# Antibody variants against an ACT domain-containing protein

A methionine on a target helix sits in the middle of this site, where both antibody chains meet it. Beside the helix lies a strand, and acidic residues line the margins. The target is an ACT domain-containing protein from an Actinomycetes bacterium, and the binder is an antibody Fv. All structures and binding outcomes described here are computed, not measured.

Target sequence: MTIDPTASTTASVVEVYADDEVGRFARIAMILSGEGVDVTAARATTIGDRIVDVFYVQINGEKIEASEDVAELRHAIIDGLEDS

Starting design: VH: EVQLQESGPSLVKPSQTLSLTCSVTGDSVTNNFWSWIRKFPGNKLEYMGYILNDEIIYYHPSLKSRISITRDTSKNQYYLQLNSVTTEDTATYYCARFGMDYWGQGTSVTVSS VL: DIVLTQSPATLSVTPGDSVSLSCRASQSVSKNLHWYQQKSHESPRLLIKYASTLQSGIPSRFSGSGSGTDFTLSINSVETEDFGMYFCQQFNSLPFTFGGGTKLEIK

Co-folded model of the target and the binder:
Amino acid sequence: MTIDPTASTTASVVEVYADDEVGRFARIAMILSGEGVDVTAARATTIGDRIVDVFYVQINGEKIEASEDVAELRHAIIDGLEDS
Amino acid sequence: EVQLQESGPSLVKPSQTLSLTCSVTGDSVTNNFWSWIRKFPGNKLEYMGYILNDEIIYYHPSLKSRISITRDTSKNQYYLQLNSVTTEDTATYYCARFGMDYWGQGTSVTVSS
Amino acid sequence: DIVLTQSPATLSVTPGDSVSLSCRASQSVSKNLHWYQQKSHESPRLLIKYASTLQSGIPSRFSGSGSGTDFTLSINSVETEDFGMYFCQQFNSLPFTFGGGTKLEIK
Repeated sequence: MTIDPTASTTASVVEVYADDEVGRFARIAMILSGEGVDVTAARATTIGDRIVDVFYVQINGEKIEASEDVAELRHAIIDGLEDS
Repeated sequence: EVQLQESGPSLVKPSQTLSLTCSVTGDSVTNNFWSWIRKFPGNKLEYMGYILNDEIIYYHPSLKSRISITRDTSKNQYYLQLNSVTTEDTATYYCARFGMDYWGQGTSVTVSS
Repeated sequence: DIVLTQSPATLSVTPGDSVSLSCRASQSVSKNLHWYQQKSHESPRLLIKYASTLQSGIPSRFSGSGSGTDFTLSINSVETEDFGMYFCQQFNSLPFTFGGGTKLEIK
């Protein structure tokens, strides 16, 4: 899972590499929304034989660039994707 | 402050189409996923579906044959259409931001002949 | 579908009592569970997100705990404005589902 504030001029890009499970996309979207993060676009795309959920995100119209904000978001997503 | 407001008919006849509008202020409908939820008599809540944009939409499987969720970004609104309603569709309908942090007031819809 | 079973269905208490409400999931939902309050004639209000995180603006007398299949909402020293319905909701798997609710009422 990556968060890249440089991949877009207007948004940070969150990429989650997963062997796709039903509802994982919606779970990630709920986690992002619960952290107060705006999702301006999203898609599932294929890189090799894996599905990658991609979210374009902002807070108050700005990229998420502060290292502690990025870390907090990363931990929230990882905790929410934890299966057991 | 984000605010959501449902609007539409309070009475719909069986076999007709229920159409509801959610008007959003304080946020752009393009910024998030947006939800429809309903509450049946007896306090049963059902998550009906969500929309992000024209290509990313989810519908509850039991409703998939007769539900449509759409949006109009120029009006900052999103919509619920439920076809072929029966008395079992009588409920209070809510729009909500996907994070469930902001809900509309709810609109009571009765399906009766 | 993941079934959420809330117990008790009704809880009668006197203001000042401390209470615990249960939500049990038919399979693990990890921490992907929210708690809501709904008073008469009002919309649901998010109280607790991710099983244990207090939503901004919610009084600290509310707390949540649990993971997997067993979850608890606790209200320490119930106030008169706390009476109403309480629902749990899972977002681990589609379709998202709600519990049947617990009615908190005055004894």

Numbering is sequential along each chain. Binder residues are marked heavy-chain or light-chain; unmarked residues are the target's. Each variant is compared with the baseline, the best design so far.

## 1. Heavy-chain Phe33Trp

Heavy-chain Phe33, in CDR-H1, rests against Phe25, Ala29 and Val39, a hydrophobic patch between helix and strand. Replacing it with tryptophan is predicted to be unfavorable for binding. No reliable complex emerges, perhaps because the indole is too large, and the baseline stands.

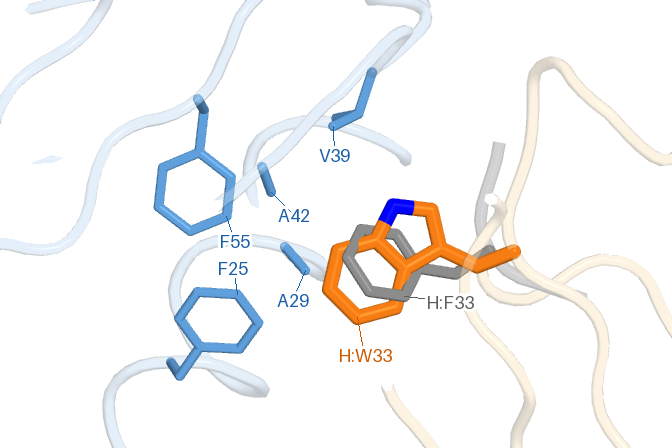
Heavy-chain Phe33Trp near target Phe25, Ala29 and Val39, with the old side chain gray, the new orange and target residues blue. Throughout, dashed lines are the polar contacts of just the one model drawn; the text follows the consensus of the predictions, so the two can differ.

## 2. Heavy-chain Gly99Pro + light-chain Phe91Arg + Phe96Tyr

Heavy-chain Gly99 grazes Met30, Ser33 and Gly34. In CDR-L3, light-chain Phe91 contacts Arg27 and Met30, and light-chain Phe96 contacts Ala26 and Met30. If these substitutions are made, the binder is expected to bind far worse, and they are dropped. The model cannot place it confidently. Added polarity around Met30 or a stiffened CDR-H3 could be responsible.

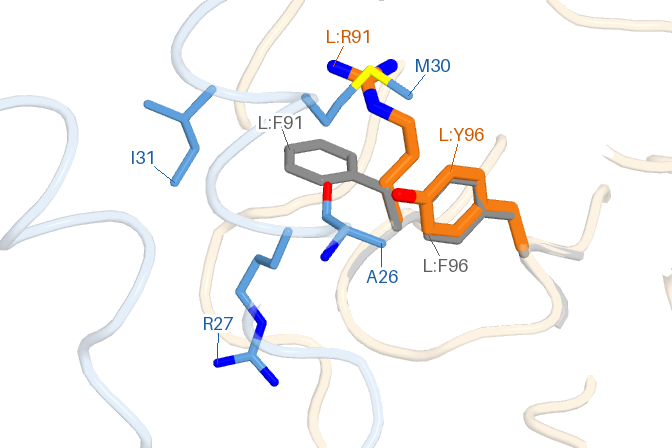
Light-chain Phe91Arg + Phe96Tyr laid onto the earlier pose, near target Ala26, Arg27 and Met30.

## 3. Light-chain Phe91Val

Here light-chain Phe91, against Arg27 and Met30, is changed alone. Following the substitution, the target is predicted to be bound about as well as by the baseline, which is retained. Valine keeps only the Met30 contact, and light-chain Asn32 loses its hydrogen bond to Gly80. The ring appears dispensable while Met30 stays covered.

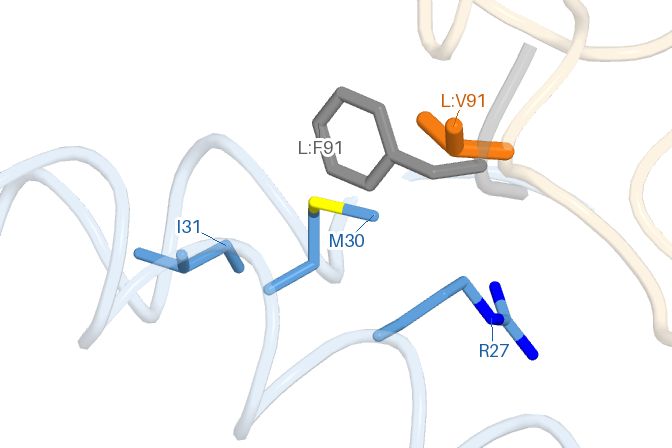
Light-chain Phe91Val near target Arg27, Met30 and Ile31.

## 4. Heavy-chain Ile56Thr

Heavy-chain Ile56, in CDR-H2, touches Phe25 and Ala42. The threonine variant, modelled with the target, seems no different as a binder and is not adopted. It still meets Phe25 and now hydrogen-bonds to the Ala42 backbone, which plausibly offsets the lost hydrophobic contact.

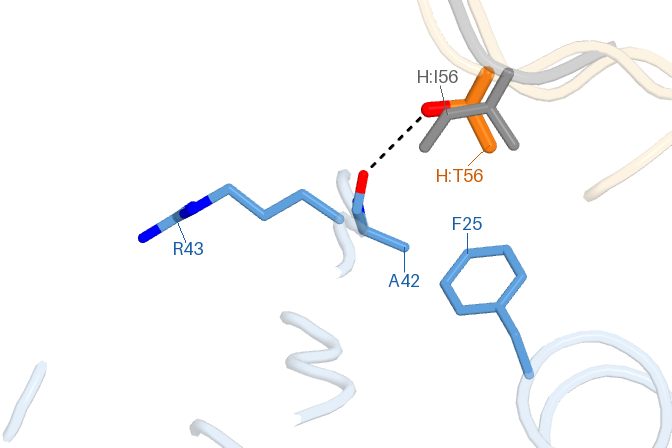
Heavy-chain Ile56Thr near target Phe25, Ala42 and Arg43.

## 5. Heavy-chain Asn32Val + light-chain Asn32His + Leu94Asp

Heavy-chain Asn32 pairs backbone to backbone with Val39. Light-chain Asn32 lies against Arg27 and hydrogen-bonds to the Gly80 backbone, while light-chain Leu94 covers Gly23 and Ala26. Carrying these substitutions, the binder is predicted to bind far worse, and the baseline stays. No dependable pose is found. A carboxylate on a nonpolar helix face may be costly, but no substitution is isolated.

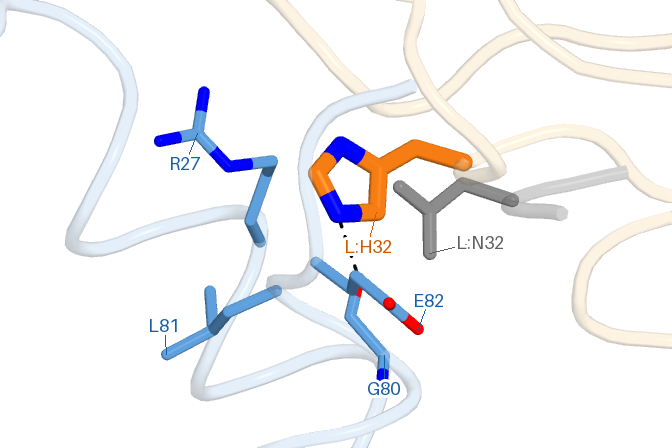
Light-chain Asn32His near target Arg27, Gly80, Leu81 and Glu82.

## 6. Heavy-chain Phe33Val

Valine replaces the heavy-chain ring that contacts Phe25, Ala29 and Val39. With it, the predicted hold on the target loosens greatly, and the variant is discarded. Its placement is uncertain. Since tryptophan also fares poorly, the patch probably needs a side chain close to phenylalanine in size and shape.

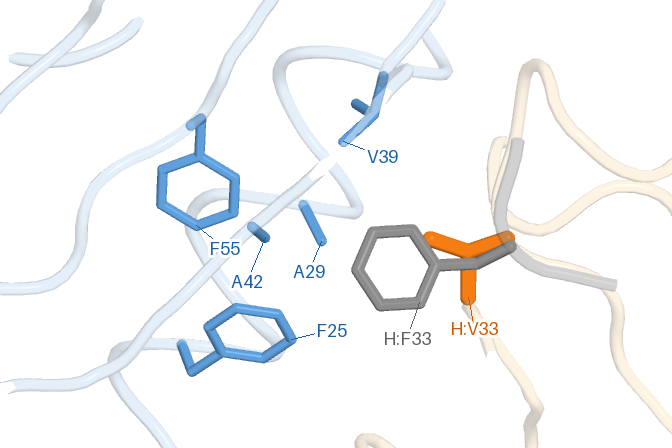
Heavy-chain Phe33Val near target Phe25, Ala29, Val39 and Phe55.

## 7. Heavy-chain Leu52Phe

Heavy-chain Leu52, in CDR-H2, lies on Ala41 and Ala42 of the strand. Phenylalanine here is predicted to be favorable for binding and enters the baseline. The ring keeps those contacts and reaches Val39, probably because the small alanines leave room for a broad, flat side chain. Nearby, heavy-chain Asn32 gains contact with Asp38, while heavy-chain Asn31 loses its backbone bond to Val39.

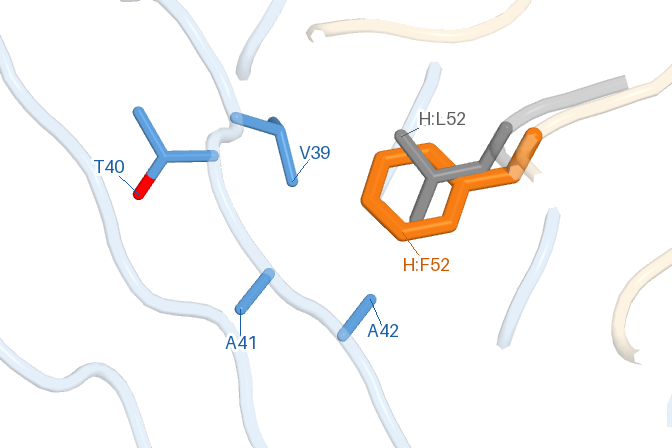
Heavy-chain Leu52Phe near target Val39, Thr40, Ala41 and Ala42.

## 8. Heavy-chain Phe33Tyr + light-chain Tyr50Asp + Asn92Val

Heavy-chain Phe33 occupies its hydrophobic patch. Light-chain Tyr50, in CDR-L2, covers Ile31 and Gly34 and hydrogen-bonds to Ile31 and Glu35; light-chain Asn92 hydrogen-bonds to Arg27. If all three are replaced, the binder is expected to bind far worse, so none is kept. No trustworthy complex results. A buried hydroxyl, an acid facing Glu35 and a lost bond to Arg27 are all possible causes.

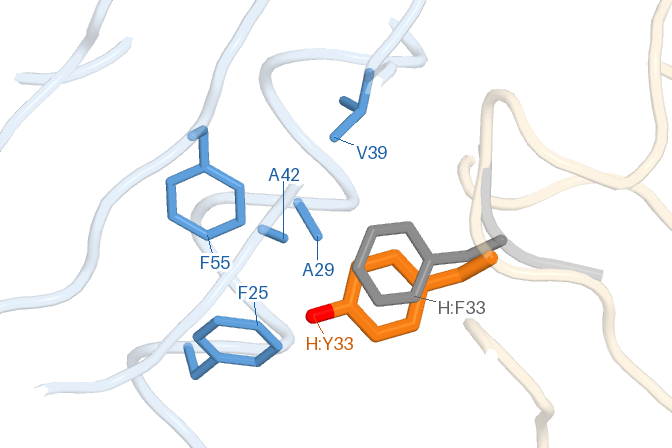
Heavy-chain Phe33Tyr laid onto the earlier pose, near target Phe25, Ala29 and Val39.

## 9. Heavy-chain Phe98Gly + light-chain Ser30Lys + Asn92Asp

Heavy-chain Phe98, in CDR-H3, covers Ala29 and Met30. Light-chain Ser30 hydrogen-bonds to the Glu82 backbone, and light-chain Asn92 to Arg27. Following these substitutions, the target is predicted to be bound worse than by the baseline, which remains.

The lysine lies along Leu81, Glu82 and Asp83, though near the like-charged Arg27. The aspartate forms a salt bridge with Arg27 but approaches Glu21. The glycine hardly reaches the helix, and heavy-chain Phe33 loses Phe25. Lost hydrophobic packing may outweigh the gains, although the effects cannot be separated.

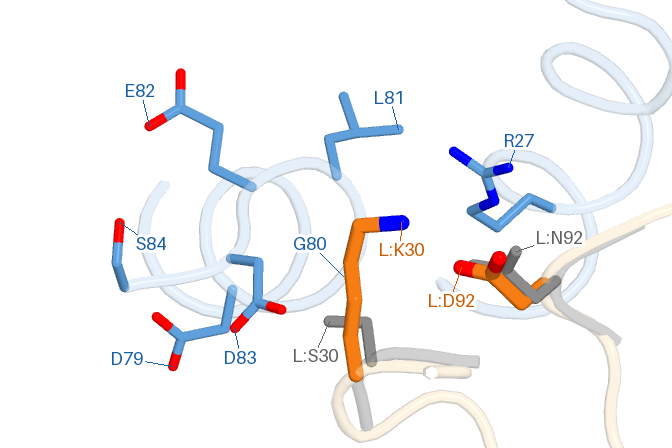
Light-chain Ser30Lys + Asn92Asp near target Arg27 and the Asp79 to Ser84 segment.

## 10. Light-chain Ser30Arg

Light-chain Ser30, in CDR-L1, reaches the target's acidic C-terminal tail through the Glu82 backbone. Modelled in complex, the arginine variant appears to bind more strongly and becomes the baseline. Arginine lies along Leu81 and Glu82, hydrogen-bonds to the Leu81 backbone and forms a salt bridge with Asp83. These gains seem to outweigh the proximity of Arg27 and lost light-chain hydrogen bonds to Ser84.

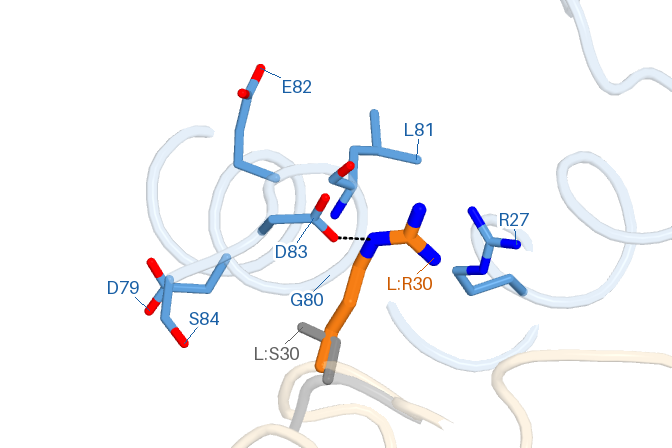
Light-chain Ser30Arg near target Arg27, Leu81, Glu82 and Asp83.

## 11. Heavy-chain Phe33Val + light-chain Tyr50Leu + Leu94Met

Heavy-chain Phe33 spans Phe25, Ala29 and Val39. Light-chain Tyr50 covers Ile31, Gly34 and Glu35, with hydrogen bonds to Ile31 and Glu35, and light-chain Leu94 touches Gly23 and Ala26. Carrying the replacements, the binder is predicted to bind far worse, and they are set aside.

Valine retains only Phe25, leucine only Ile31 and methionine only Ala26. Heavy-chain Phe33Val is already damaging alone, so the cost of the light-chain substitutions remains unclear.

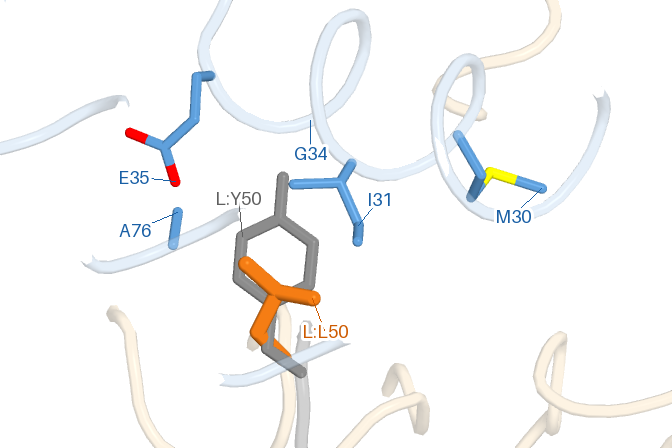
Light-chain Tyr50Leu near target Ile31, Gly34 and Glu35.

## 12. Light-chain Arg30Gln

Light-chain Arg30 lies along Leu81 and Glu82 and pairs with Asp83. With glutamine, the computed hold on the target loosens, so arginine stays. Glutamine hydrogen-bonds to Glu82 and Asp83 but gives up the salt bridge and Leu81, and light-chain Tyr50 loses some contact with Gly34 and Glu35. Arginine's charge and reach both probably matter.

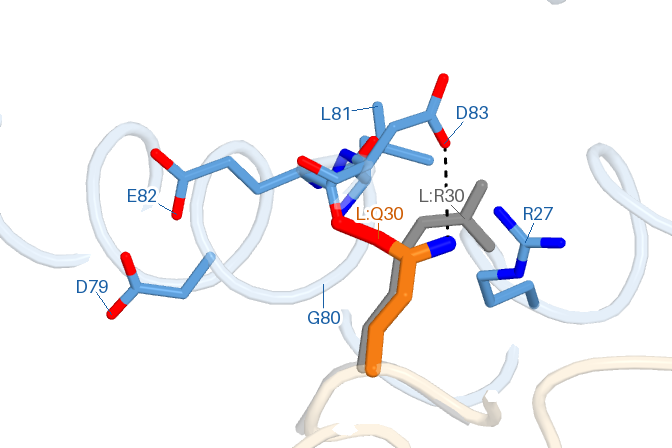
Light-chain Arg30Gln near target Arg27, Leu81, Glu82 and Asp83.

## 13. Heavy-chain Tyr50Met

Heavy-chain Tyr50, in CDR-H2, contacts Ala26. Methionine here is predicted to be strongly unfavorable for binding and is not retained. The model settles on no convincing pose. So modest a contact does not explain the loss; the ring may also support neighboring binder residues.

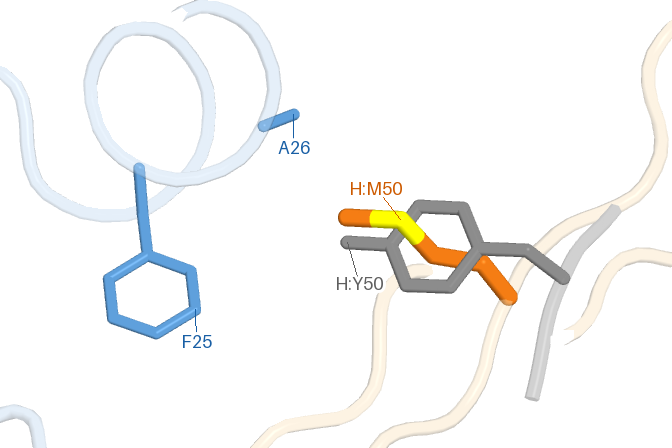
Heavy-chain Tyr50Met near target Phe25 and Ala26.

## 14. Heavy-chain Asn32Ala

Heavy-chain Asn32 now touches Asp38 and hydrogen-bonds to both it and the Val39 backbone. If alanine is substituted, the binder is expected to bind worse, leaving the baseline unchanged. Alanine only brushes Val39. Heavy-chain Asn31 takes over contacts with Asp38 and Val39, but apparently cannot make up for the missing amide.

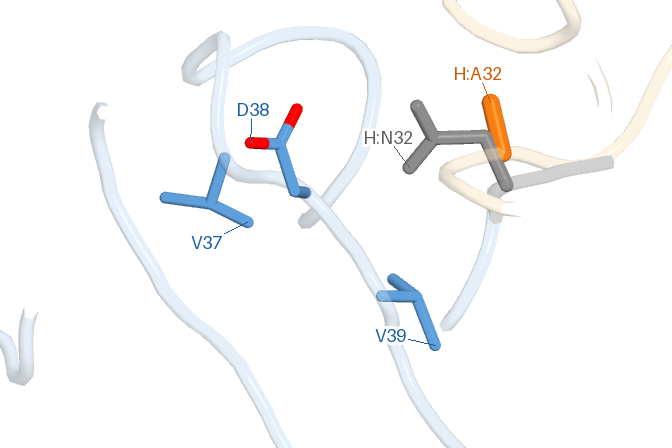
Heavy-chain Asn32Ala near target Val37, Asp38 and Val39.

## 15. Heavy-chain Asn31Arg + Phe98Met + light-chain Phe91Tyr

Heavy-chain Asn31 touches Thr40, heavy-chain Phe98 covers Ala29 and Met30, and light-chain Phe91 meets Arg27, Met30 and Ile31. Following these substitutions, the target is predicted to be bound better than by the baseline, and all are kept.

The arginine forms a salt bridge with Asp38. The methionine preserves the helix contacts and extends to Ser33, while the tyrosine retains only Met30. Heavy-chain Phe33 also gains Phe55. Charge pairing and flexible packing are plausible contributors, but neither is tested alone.

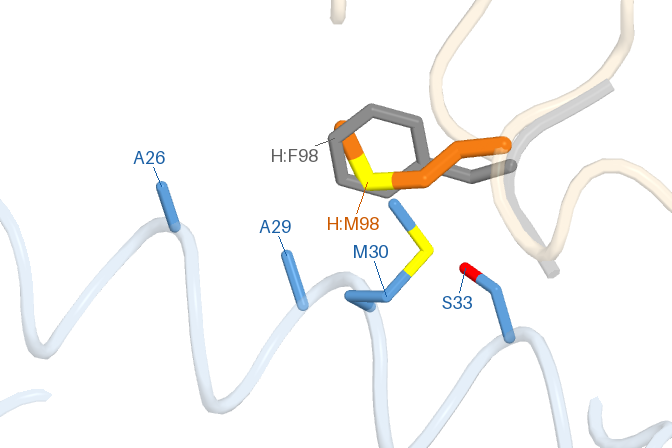
Heavy-chain Phe98Met near target Ala26, Ala29, Met30 and Ser33.

## The resulting design

The best design carries heavy-chain Asn31Arg + Leu52Phe + Phe98Met and light-chain Ser30Arg + Phe91Tyr. It is predicted to bind far better than the starting design, with moderate confidence in the modelled interface.

Final sequence: VH: EVQLQESGPSLVKPSQTLSLTCSVTGDSVTRNFWSWIRKFPGNKLEYMGYIFNDEIIYYHPSLKSRISITRDTSKNQYYLQLNSVTTEDTATYYCARMGMDYWGQGTSVTVSS VL: DIVLTQSPATLSVTPGDSVSLSCRASQSVRKNLHWYQQKSHESPRLLIKYASTLQSGIPSRFSGSGSGTDFTLSINSVETEDFGMYFCQQYNSLPFTFGGGTKLEIK

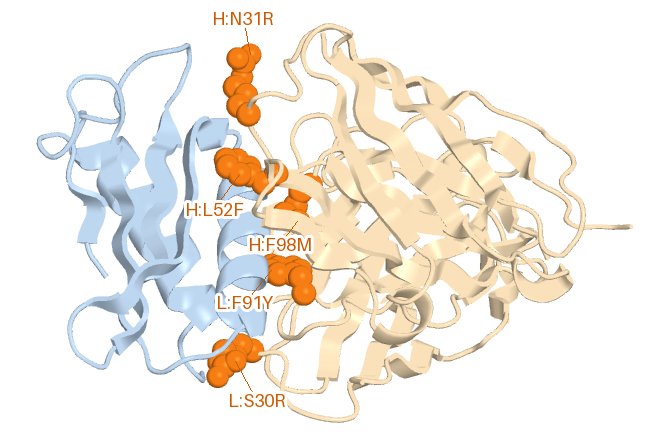
The final complex, with the target pale blue, the binder pale orange and side chains that differ from the start as orange spheres.

## What this target asks of a binder

At the center, the predictions favor hydrophobic coverage. Heavy-chain position 33 prefers phenylalanine against Phe25, Ala29 and Val39, heavy-chain 52 benefits from a ring over the strand, and heavy-chain 50 prefers tyrosine to methionine. Met30 is enclosed by heavy-chain 98 and 100 and light-chain 91 and 96. Light-chain 91 tolerates valine, and heavy-chain 56 tolerates threonine.

At the margins, they favor polar partners for the target's acids: arginine at light-chain 30 for Asp83 and asparagine at heavy-chain 32 for Asp38 and the Val39 backbone. Arginine at heavy-chain 31 and tyrosine at light-chain 50, facing Asp38 and Glu35 respectively, fit this pattern, though neither is examined in isolation.

The predictions argue against resizing heavy-chain Phe33, trimming heavy-chain Asn32 or neutralizing light-chain Arg30. Less certainly, since the evidence comes from combined substitutions, they disfavor removing the side chain at heavy-chain 98 or placing charges against the nonpolar face of the helix.